Reading a nanobody interface on a tail assembly protein, one replacement at a time

The target is a tail assembly protein, or possibly one domain of it. Proteins of this kind help bacteriophages build their tails.

Target sequence: MSVVVIQSNNIIPIDFGQFELQFQISDDNLVKREEHLNAVMDVGDKAKELKDSESLPLVKEVCQKAFDDLFGPEAFEKVYALSGNSAMETASMLLQALNGVIIEYRKRVEASNDSFTKYLK

The site is a mostly helical surface with a short loop at L50 and K51. It mixes two characters. Acidic residues (D42, D45, E49, E54, E61) lie near the basic K46, while V43, L50, L58 and V62 offer greasy patches. The binder is a nanobody, numbered sequentially along its chain.

Starting binder sequence: QVKLEESGGGLVQAGGSLRLSCAASGSVSSIKSQGWFRQAPGKEREFVADIFMKSGSKYYADSVKGRFTIYRDNYKNTVYLQMNSLKPEDTAVYYCNARLEGSDPSYWGQGTQVTVSS

Predicted structure:
Amino acid sequence: MSVVVIQSNNIIPIDFGQFELQFQISDDNLVKREEHLNAVMDVGDKAKELKDSESLPLVKEVCQKAFDDLFGPEAFEKVYALSGNSAMETASMLLQALNGVIIEYRKRVEASNDSFTKYLK
Amino acid sequence: QVKLEESGGGLVQAGGSLRLSCAASGSVSSIKSQGWFRQAPGKEREFVADIFMKSGSKYYADSVKGRFTIYRDNYKNTVYLQMNSLKPEDTAVYYCNARLEGSDPSYWGQGTQVTVSS
Repeated sequence: MSVVVIQSNNIIPIDFGQFELQFQISDDNLVKREEHLNAVMDVGDKAKELKDSESLPLVKEVCQKAFDDLFGPEAFEKVYALSGNSAMETASMLLQALNGVIIEYRKRVEASNDSFTKYLK
Repeated sequence: QVKLEESGGGLVQAGGSLRLSCAASGSVSSIKSQGWFRQAPGKEREFVADIFMKSGSKYYADSVKGRFTIYRDNYKNTVYLQMNSLKPEDTAVYYCNARLEGSDPSYWGQGTQVTVSS
């Protein structure tokens, strides 16, 4: 008889109302999530010092790179269209998604740690 | 307080290259981002490129993407702007800019002239 190991659900769904994106839980994607969160925060901070004609293309580019890297090439265009073609609203929705993902991931980790701790004594 | 000293400007023919340097001194550990703006005669000052110290993120104006590269020498507190495939439209005074932690006002260098002849 072999020992059966059951894999956890490694998907966190993100509901945008009209459609859903899926975040794949992996070490690589968790690191990418952090890097993209920092990039969005940085460009948002930089935008305060720039004219709209300078800042909006940068914000749009950062958001597109984040969605393409984490969710695939069609994700950005869907969210951008949903936002009414607004770079700033898209950035807001991206920040909400990335923060929501880490909150849910932390919950799953804490549940696993509580189970593990239970069996130590 | 931060002081910024630009160098590397000059006269170059279209298609040529220059490298600008911006050395920072003073409270350099407080610098959040450092980069470049430029101002041509009769025009508003415009953004060129920026690099964030902590993340390493780089940002470029659309007009210079693919031609200009910003990078940092971690050892010397110096940010560089490599300018390739220069065009007459790149002619301007280039100003180094640094923004400190804590959302204080930006610090500016005195500027260095770049002139691209056709």

In this starting model, binder F47 covers target K46, L50, E54 and L58. Binder K32 and R99 pair with target acids, and the second binding loop (CDR2) lies along the helix carrying A39, D42, V43 and K46. Every structure and every outcome here is computed; none is a laboratory measurement. Each round makes one replacement in the baseline, the best design so far.

1. Problem: Binder S57, in CDR2, makes only slight contact with target A39 and D42. How does S57L look for binding?
Solution: Poor; predicted binding is far weaker, and the baseline stays as it is. The model no longer settles on a reliable placement for L57, so its contacts cannot explain the result. One plausible reason is that a larger, greasy side chain sits badly beside D42.

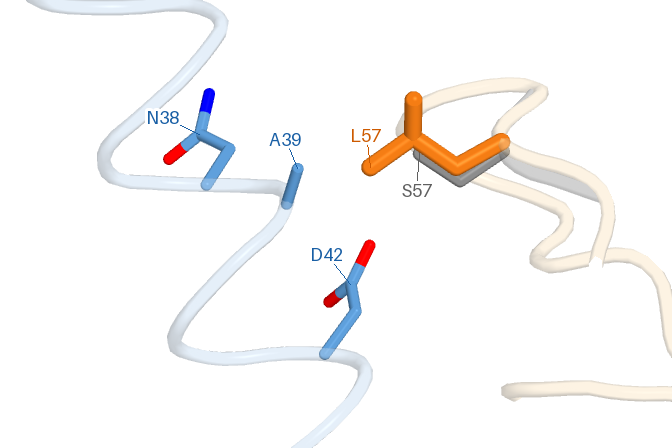
Close-up of S57L laid onto the earlier design's pose, with the old side chain gray, the new one orange, and target residues N38, A39 and D42 blue. Only one of the repeated predictions is pictured each time, with dashes for its possible hydrogen bonds; the discussion ignores those that don't recur across predictions.

2. Problem: Binder F52, also in CDR2, rests its ring against target D42 and K46. Does the F52Y variant bind the target more tightly than the baseline does?
Solution: Yes, more tightly, by prediction, and F52Y joins the baseline. Y52 keeps the ring contacts and adds hydrogen bonds to target D45 and to the backbone of D42 and K46. The likely gain is a polar hydroxyl on a ring that already fits, although binder S106 loses its hydrogen bond to E49.

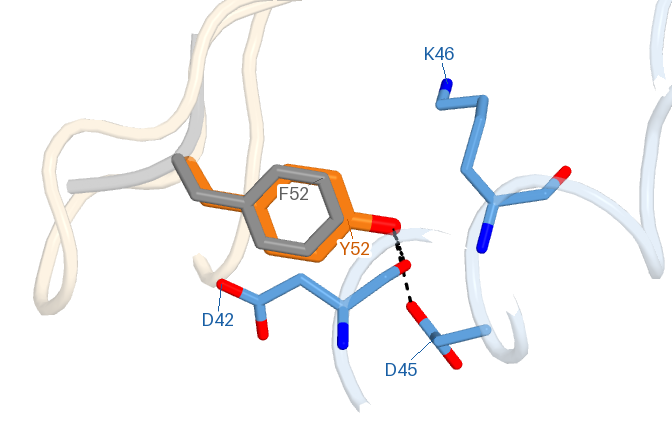
Close-up of F52Y with target residues D42, D45 and K46.

3. Problem: Y52 now combines ring packing on target D42 and K46 with hydrogen bonds to D45 and to the backbone of D42 and K46. If Y52L were made, would binding to the target suffer?
Solution: Yes, it is predicted to suffer badly, so Y52 stays. L52 touches only D42, and nearby binder Y59 loses its hydrogen bonds to the backbone of A39 and V43. Leucine is greasy but has neither ring nor hydroxyl, which probably leaves this polar stretch poorly served.

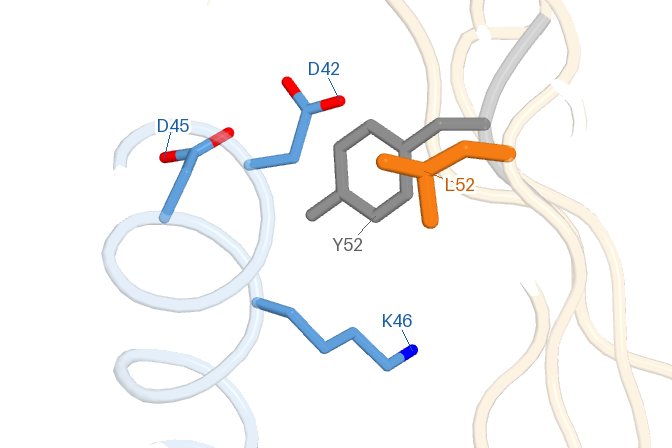
Close-up of Y52L with target residues D42, D45 and K46.

4. Problem: Binder S33, in CDR1, has no lasting contact with the target. Classify the effect of S33N on binding as increased, decreased or unchanged.
Solution: Increased, according to the prediction, and S33N joins F52Y in the baseline. N33 forms a hydrogen bond with target E49. Asparagine's longer polar side chain plausibly reaches an acid that serine does not. Binder R99 also no longer sits close to the like-charged K46, so the new bond may not be the whole story.

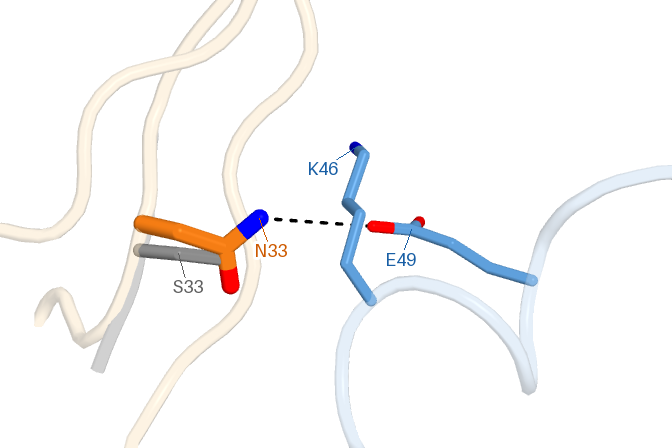
Close-up of S33N with target residues K46 and E49.

5. Problem: In the updated baseline, Y52 packs against target D42, D45 and K46 and hydrogen-bonds to D45 and the backbone of K46. How does Y52H look for binding?
Solution: Poor; the model expects far weaker binding, and the replacement is dropped. H52 keeps only its packing on D42, and binder R99 loses its salt bridge with D45. Histidine has a ring, but a smaller one without tyrosine's hydroxyl, which may be why it covers less.

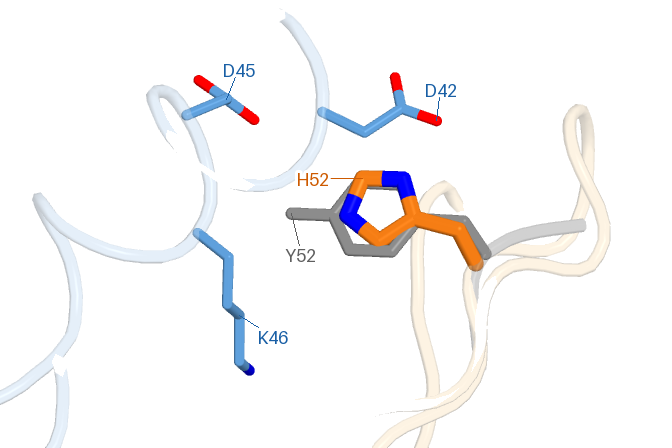
Close-up of Y52H with target residues D42, D45 and K46.

6. Problem: The same Y52, with the same contacts, is now exchanged for a small polar residue. Does the Y52N variant bind the target more tightly than the baseline does?
Solution: No, much less tightly, by prediction, and Y52 remains. N52 packs on and hydrogen-bonds to D42, but its reach to D45 and K46 is gone. Elsewhere, N33 loses its bond to E49 and S55 its bond to D42. Polarity without an aromatic ring appears not to be enough.

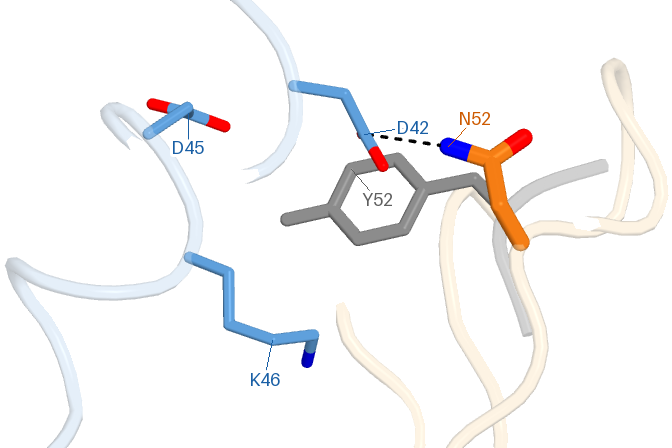
Close-up of Y52N with target residues D42, D45 and K46.

7. Problem: Binder Y59, at the far end of CDR2, packs on target D42, V43 and L58 and hydrogen-bonds to the backbone of V43. If Y59F were made, would binding to the target suffer?
Solution: No, predicted binding actually improves, and Y59F joins the baseline beside F52Y and S33N. F59 gives up the hydrogen bond but keeps the packing and extends it to V62. A purely nonpolar ring probably suits the greasy surface of V43, L58 and V62 better.

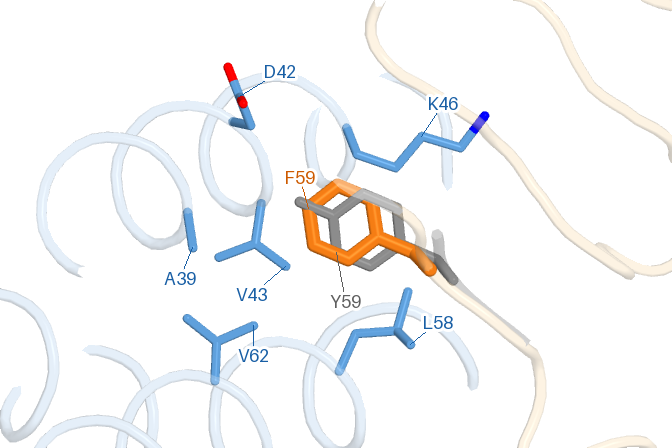
Close-up of Y59F with target residues A39, D42, V43, K46, L58 and V62.

8. Problem: F59 now packs on target D42, V43, L58 and V62. Classify the effect of F59N on binding as increased, decreased or unchanged.
Solution: Decreased, and by a large margin in the prediction; F59 stays. No dependable placement emerges for N59, so there are no contacts to interpret. A small polar side chain is likely a poor match for a greasy patch.

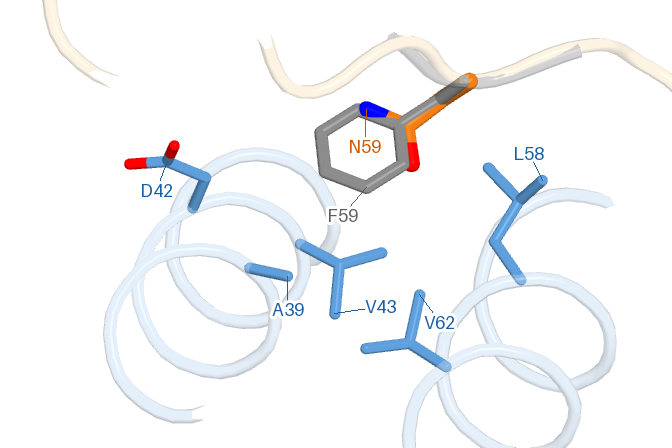
Close-up of F59N with target residues A39, D42, V43, L58 and V62.

9. Problem: Binder S55, in CDR2, hydrogen-bonds to target D42. How does S55T look for binding?
Solution: Unremarkable, with predicted binding about the same, so the baseline keeps S55. T55 retains the bond to D42 and adds packing on N38. Threonine carries the same hydroxyl as serine, which may explain the even result; the extra contact brings no visible benefit.

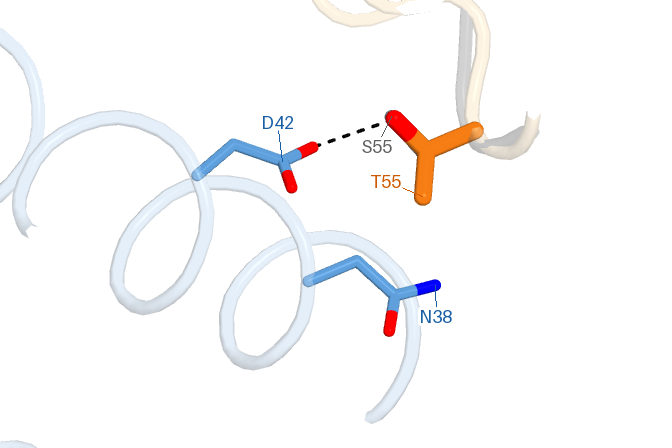
Close-up of S55T with target residues N38 and D42.

10. Problem: Binder R99, in CDR3, forms salt bridges with target D45 and E49 and packs on E49. Does the R99K variant bind the target more tightly than the baseline does?
Solution: No, about equally tightly, by prediction, and R99 is kept. K99 still packs on E49, but neither salt bridge appears in its model. Those charge pairs therefore seem to add little to the predicted outcome.

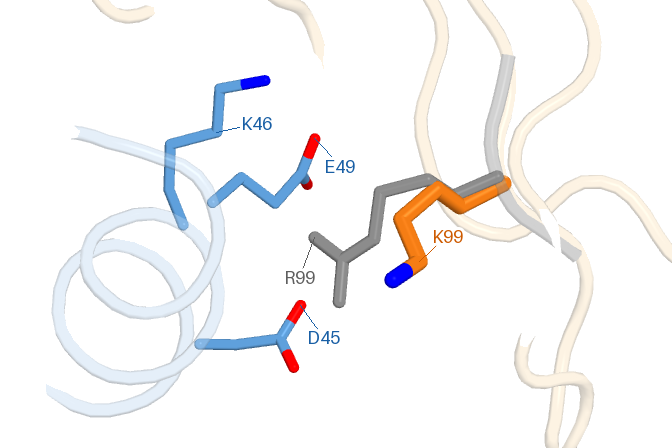
Close-up of R99K with target residues D45, K46 and E49.

11. Problem: Return to F59 and its packing on target D42, V43, L58 and V62. If F59T were made, would binding to the target suffer?
Solution: Yes, severely, according to the model, and F59 stays. T59 makes only faint contact with V43. Threonine is probably too small to fill the space the phenylalanine ring occupies.

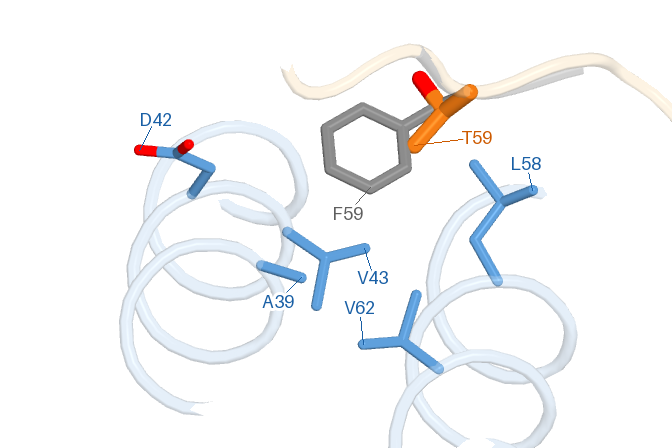
Close-up of F59T with target residues A39, D42, V43, L58 and V62.

12. Problem: Binder D50, in CDR2, packs on target K46 and pairs with it in a salt bridge, though it also sits near the like-charged E49. Classify the effect of D50Y on binding as increased, decreased or unchanged.
Solution: Decreased, by prediction, and D50 is retained. Y50 packs on K46 and hydrogen-bonds to it, but the opposite-charge pairing is lost, a likely cost. Binder F47 also loses its contact with K46, and R99 its salt bridge with D45.

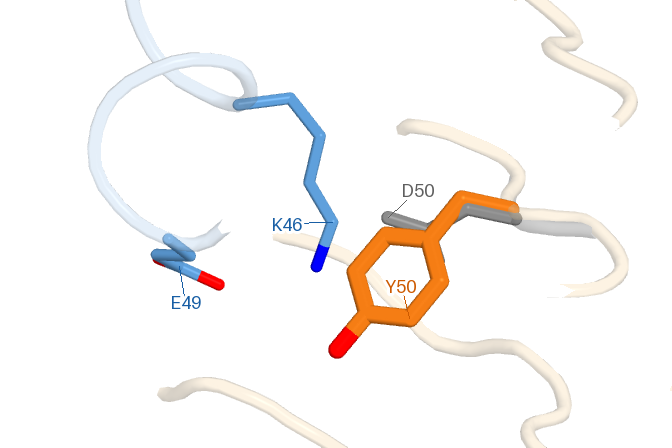
Close-up of D50Y with target residues K46 and E49.

13. Problem: R99, with its salt bridges to target D45 and E49, now loses its side chain altogether. How does R99G look for binding?
Solution: Unremarkable, with predicted binding about the same; the baseline is unchanged. G99 has no lasting contact with the target. As with lysine, the model seems to depend little on arginine's charge pairs.

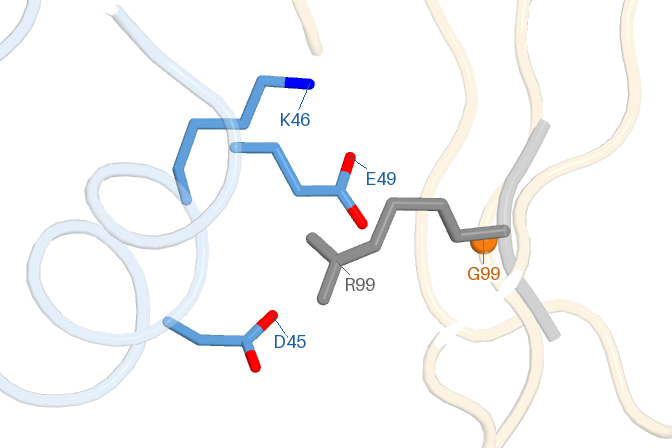
Close-up of R99G with target residues D45, K46 and E49.

14. Problem: Y52 packs on target D42, D45 and K46, with hydrogen bonds to D45 and the backbone of D42 and K46. Does the Y52R variant bind the target more tightly than the baseline does?
Solution: No, less tightly, by prediction, so Y52 stays. R52 gains a salt bridge with D45 and packs on D42 and D45, but its contacts with K46 vanish. A positive charge is plausibly unwelcome near that lysine.

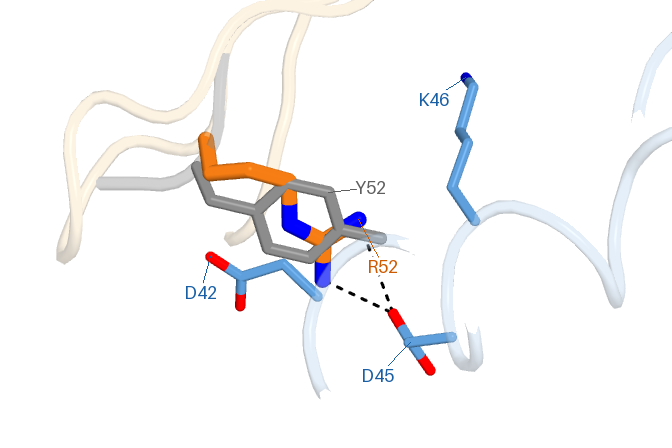
Close-up of Y52R with target residues D42, D45 and K46.

15. Problem: Leucine returns at position 52, this time with N33 and F59 in the baseline; Y52 has the same contacts as in the previous round. If Y52L were made, would binding to the target suffer?
Solution: Yes, predicted binding is weaker, and the replacement is set aside. L52 again packs only on D42. Binder K32 gains a salt bridge with E49, yet R99 loses its own with D45. The missing ring and hydroxyl remain the likely reason; the contacts do not show why the penalty is milder than before.

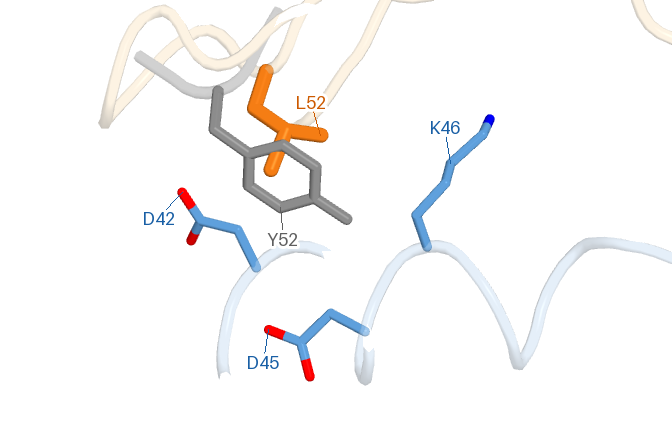
Close-up of Y52L in the later baseline with target residues D42, D45 and K46.

16. Problem: S55 still holds its hydrogen bond to target D42. Classify the effect of S55I on binding as increased, decreased or unchanged.
Solution: Decreased, in the model's view, and S55 is kept. I55 packs on N38 but cannot make the bond to D42. Since threonine keeps that bond and holds steady, the lost hydroxyl is a reasonable explanation.

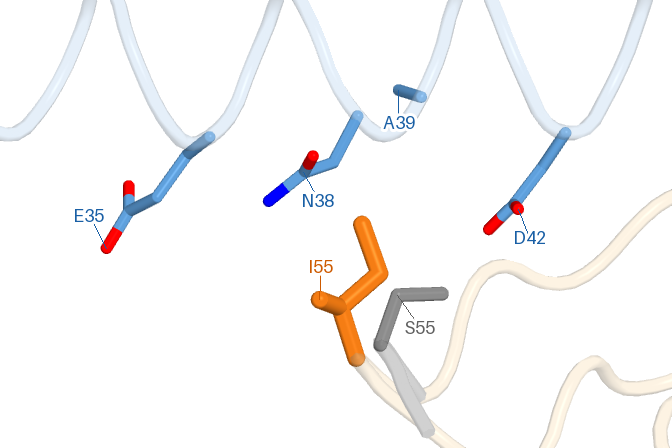
Close-up of S55I with target residues E35, N38, A39 and D42.

17. Problem: F59 spans target D42, V43, L58 and V62. How does F59P look for binding?
Solution: Poor; predicted binding is far weaker, and F59 stays. P59 packs only on L58. Proline is nonpolar but compact, so it probably leaves much of the patch uncovered.

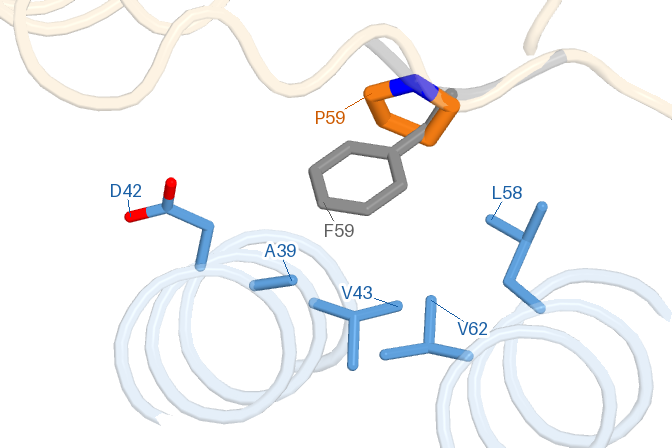
Close-up of F59P with target residues A39, D42, V43, L58 and V62.

18. Problem: R99, paired with target D45 and E49, is exchanged for an aromatic residue. Does the R99F variant bind the target more tightly than the baseline does?
Solution: No, far less tightly, by prediction, and R99 remains. F99 packs on D45 and K46, and the whole binder shifts on the target. Binder F47 loses its contacts with K46 and L50 and its backbone hydrogen bond to E54. A bulky greasy ring among charged residues may favor this different placement.

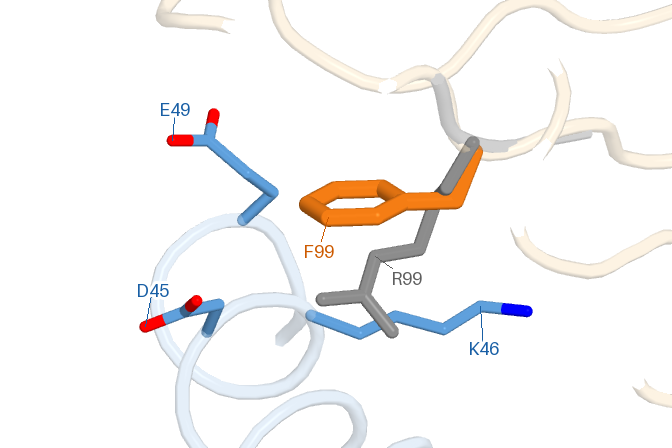
Close-up of R99F, with the old binder laid onto the new pose, and target residues D45, K46 and E49.

19. Problem: Binder M53, in CDR2, has no lasting contact with the target. If M53I were made, would binding to the target suffer?
Solution: No, it is predicted to hold about steady, and the baseline keeps M53. I53 makes no lasting contact either, which fits an exchange of one greasy residue for another away from the interface.

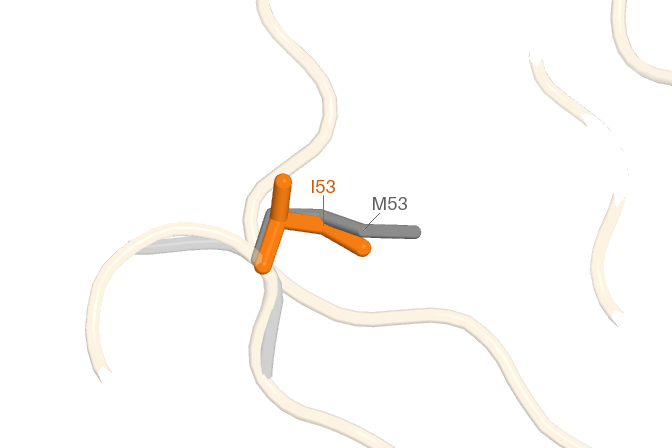
Close-up of M53I, where no target residue is close enough to be drawn.

The best design is therefore the baseline carrying F52Y, S33N and Y59F, predicted to bind far better than the starting design.

Final binder sequence: QVKLEESGGGLVQAGGSLRLSCAASGSVSSIKNQGWFRQAPGKEREFVADIYMKSGSKFYADSVKGRFTIYRDNYKNTVYLQMNSLKPEDTAVYYCNARLEGSDPSYWGQGTQVTVSS

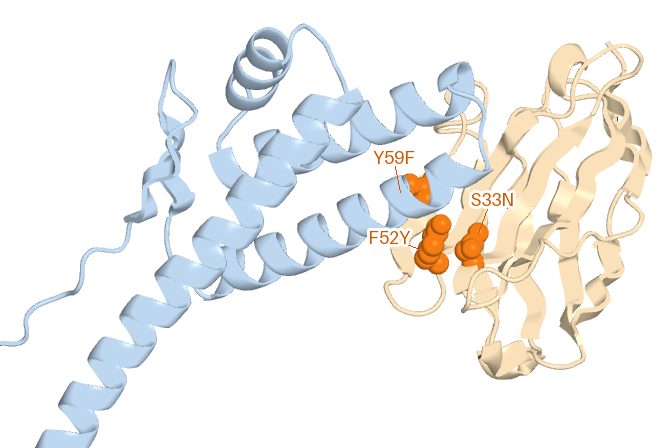
The whole final complex, with the target pale blue, the binder pale orange, and the side chains that differ from the start shown as orange spheres.

What does this target want from a binder? The predictions favor a division of labor along CDR2. At position 52, facing target D42, D45 and K46, they favor tyrosine, which joins a ring to a hydroxyl; phenylalanine ranks lower, and leucine, histidine, asparagine and arginine all lose to tyrosine. At position 59, over V43, L58 and V62, they favor the plain ring of phenylalanine, ahead of tyrosine and far ahead of asparagine, threonine and proline.

Around these two, smaller polar features matter. Position 55 does best with a hydroxyl facing D42, from serine or threonine, rather than isoleucine. Position 50 favors an acid beside K46, and position 33 an asparagine near E49, though each rests on a single replacement. Leucine at 57 is best avoided, for reasons the model leaves unclear. Position 99 tolerates arginine, lysine or glycine, but not phenylalanine, which moves the whole binder. Position 53 accepts methionine or isoleucine alike. Binder F47, K32, E44 and K65 also touch the target in the final model, but they are never varied, so their importance remains open.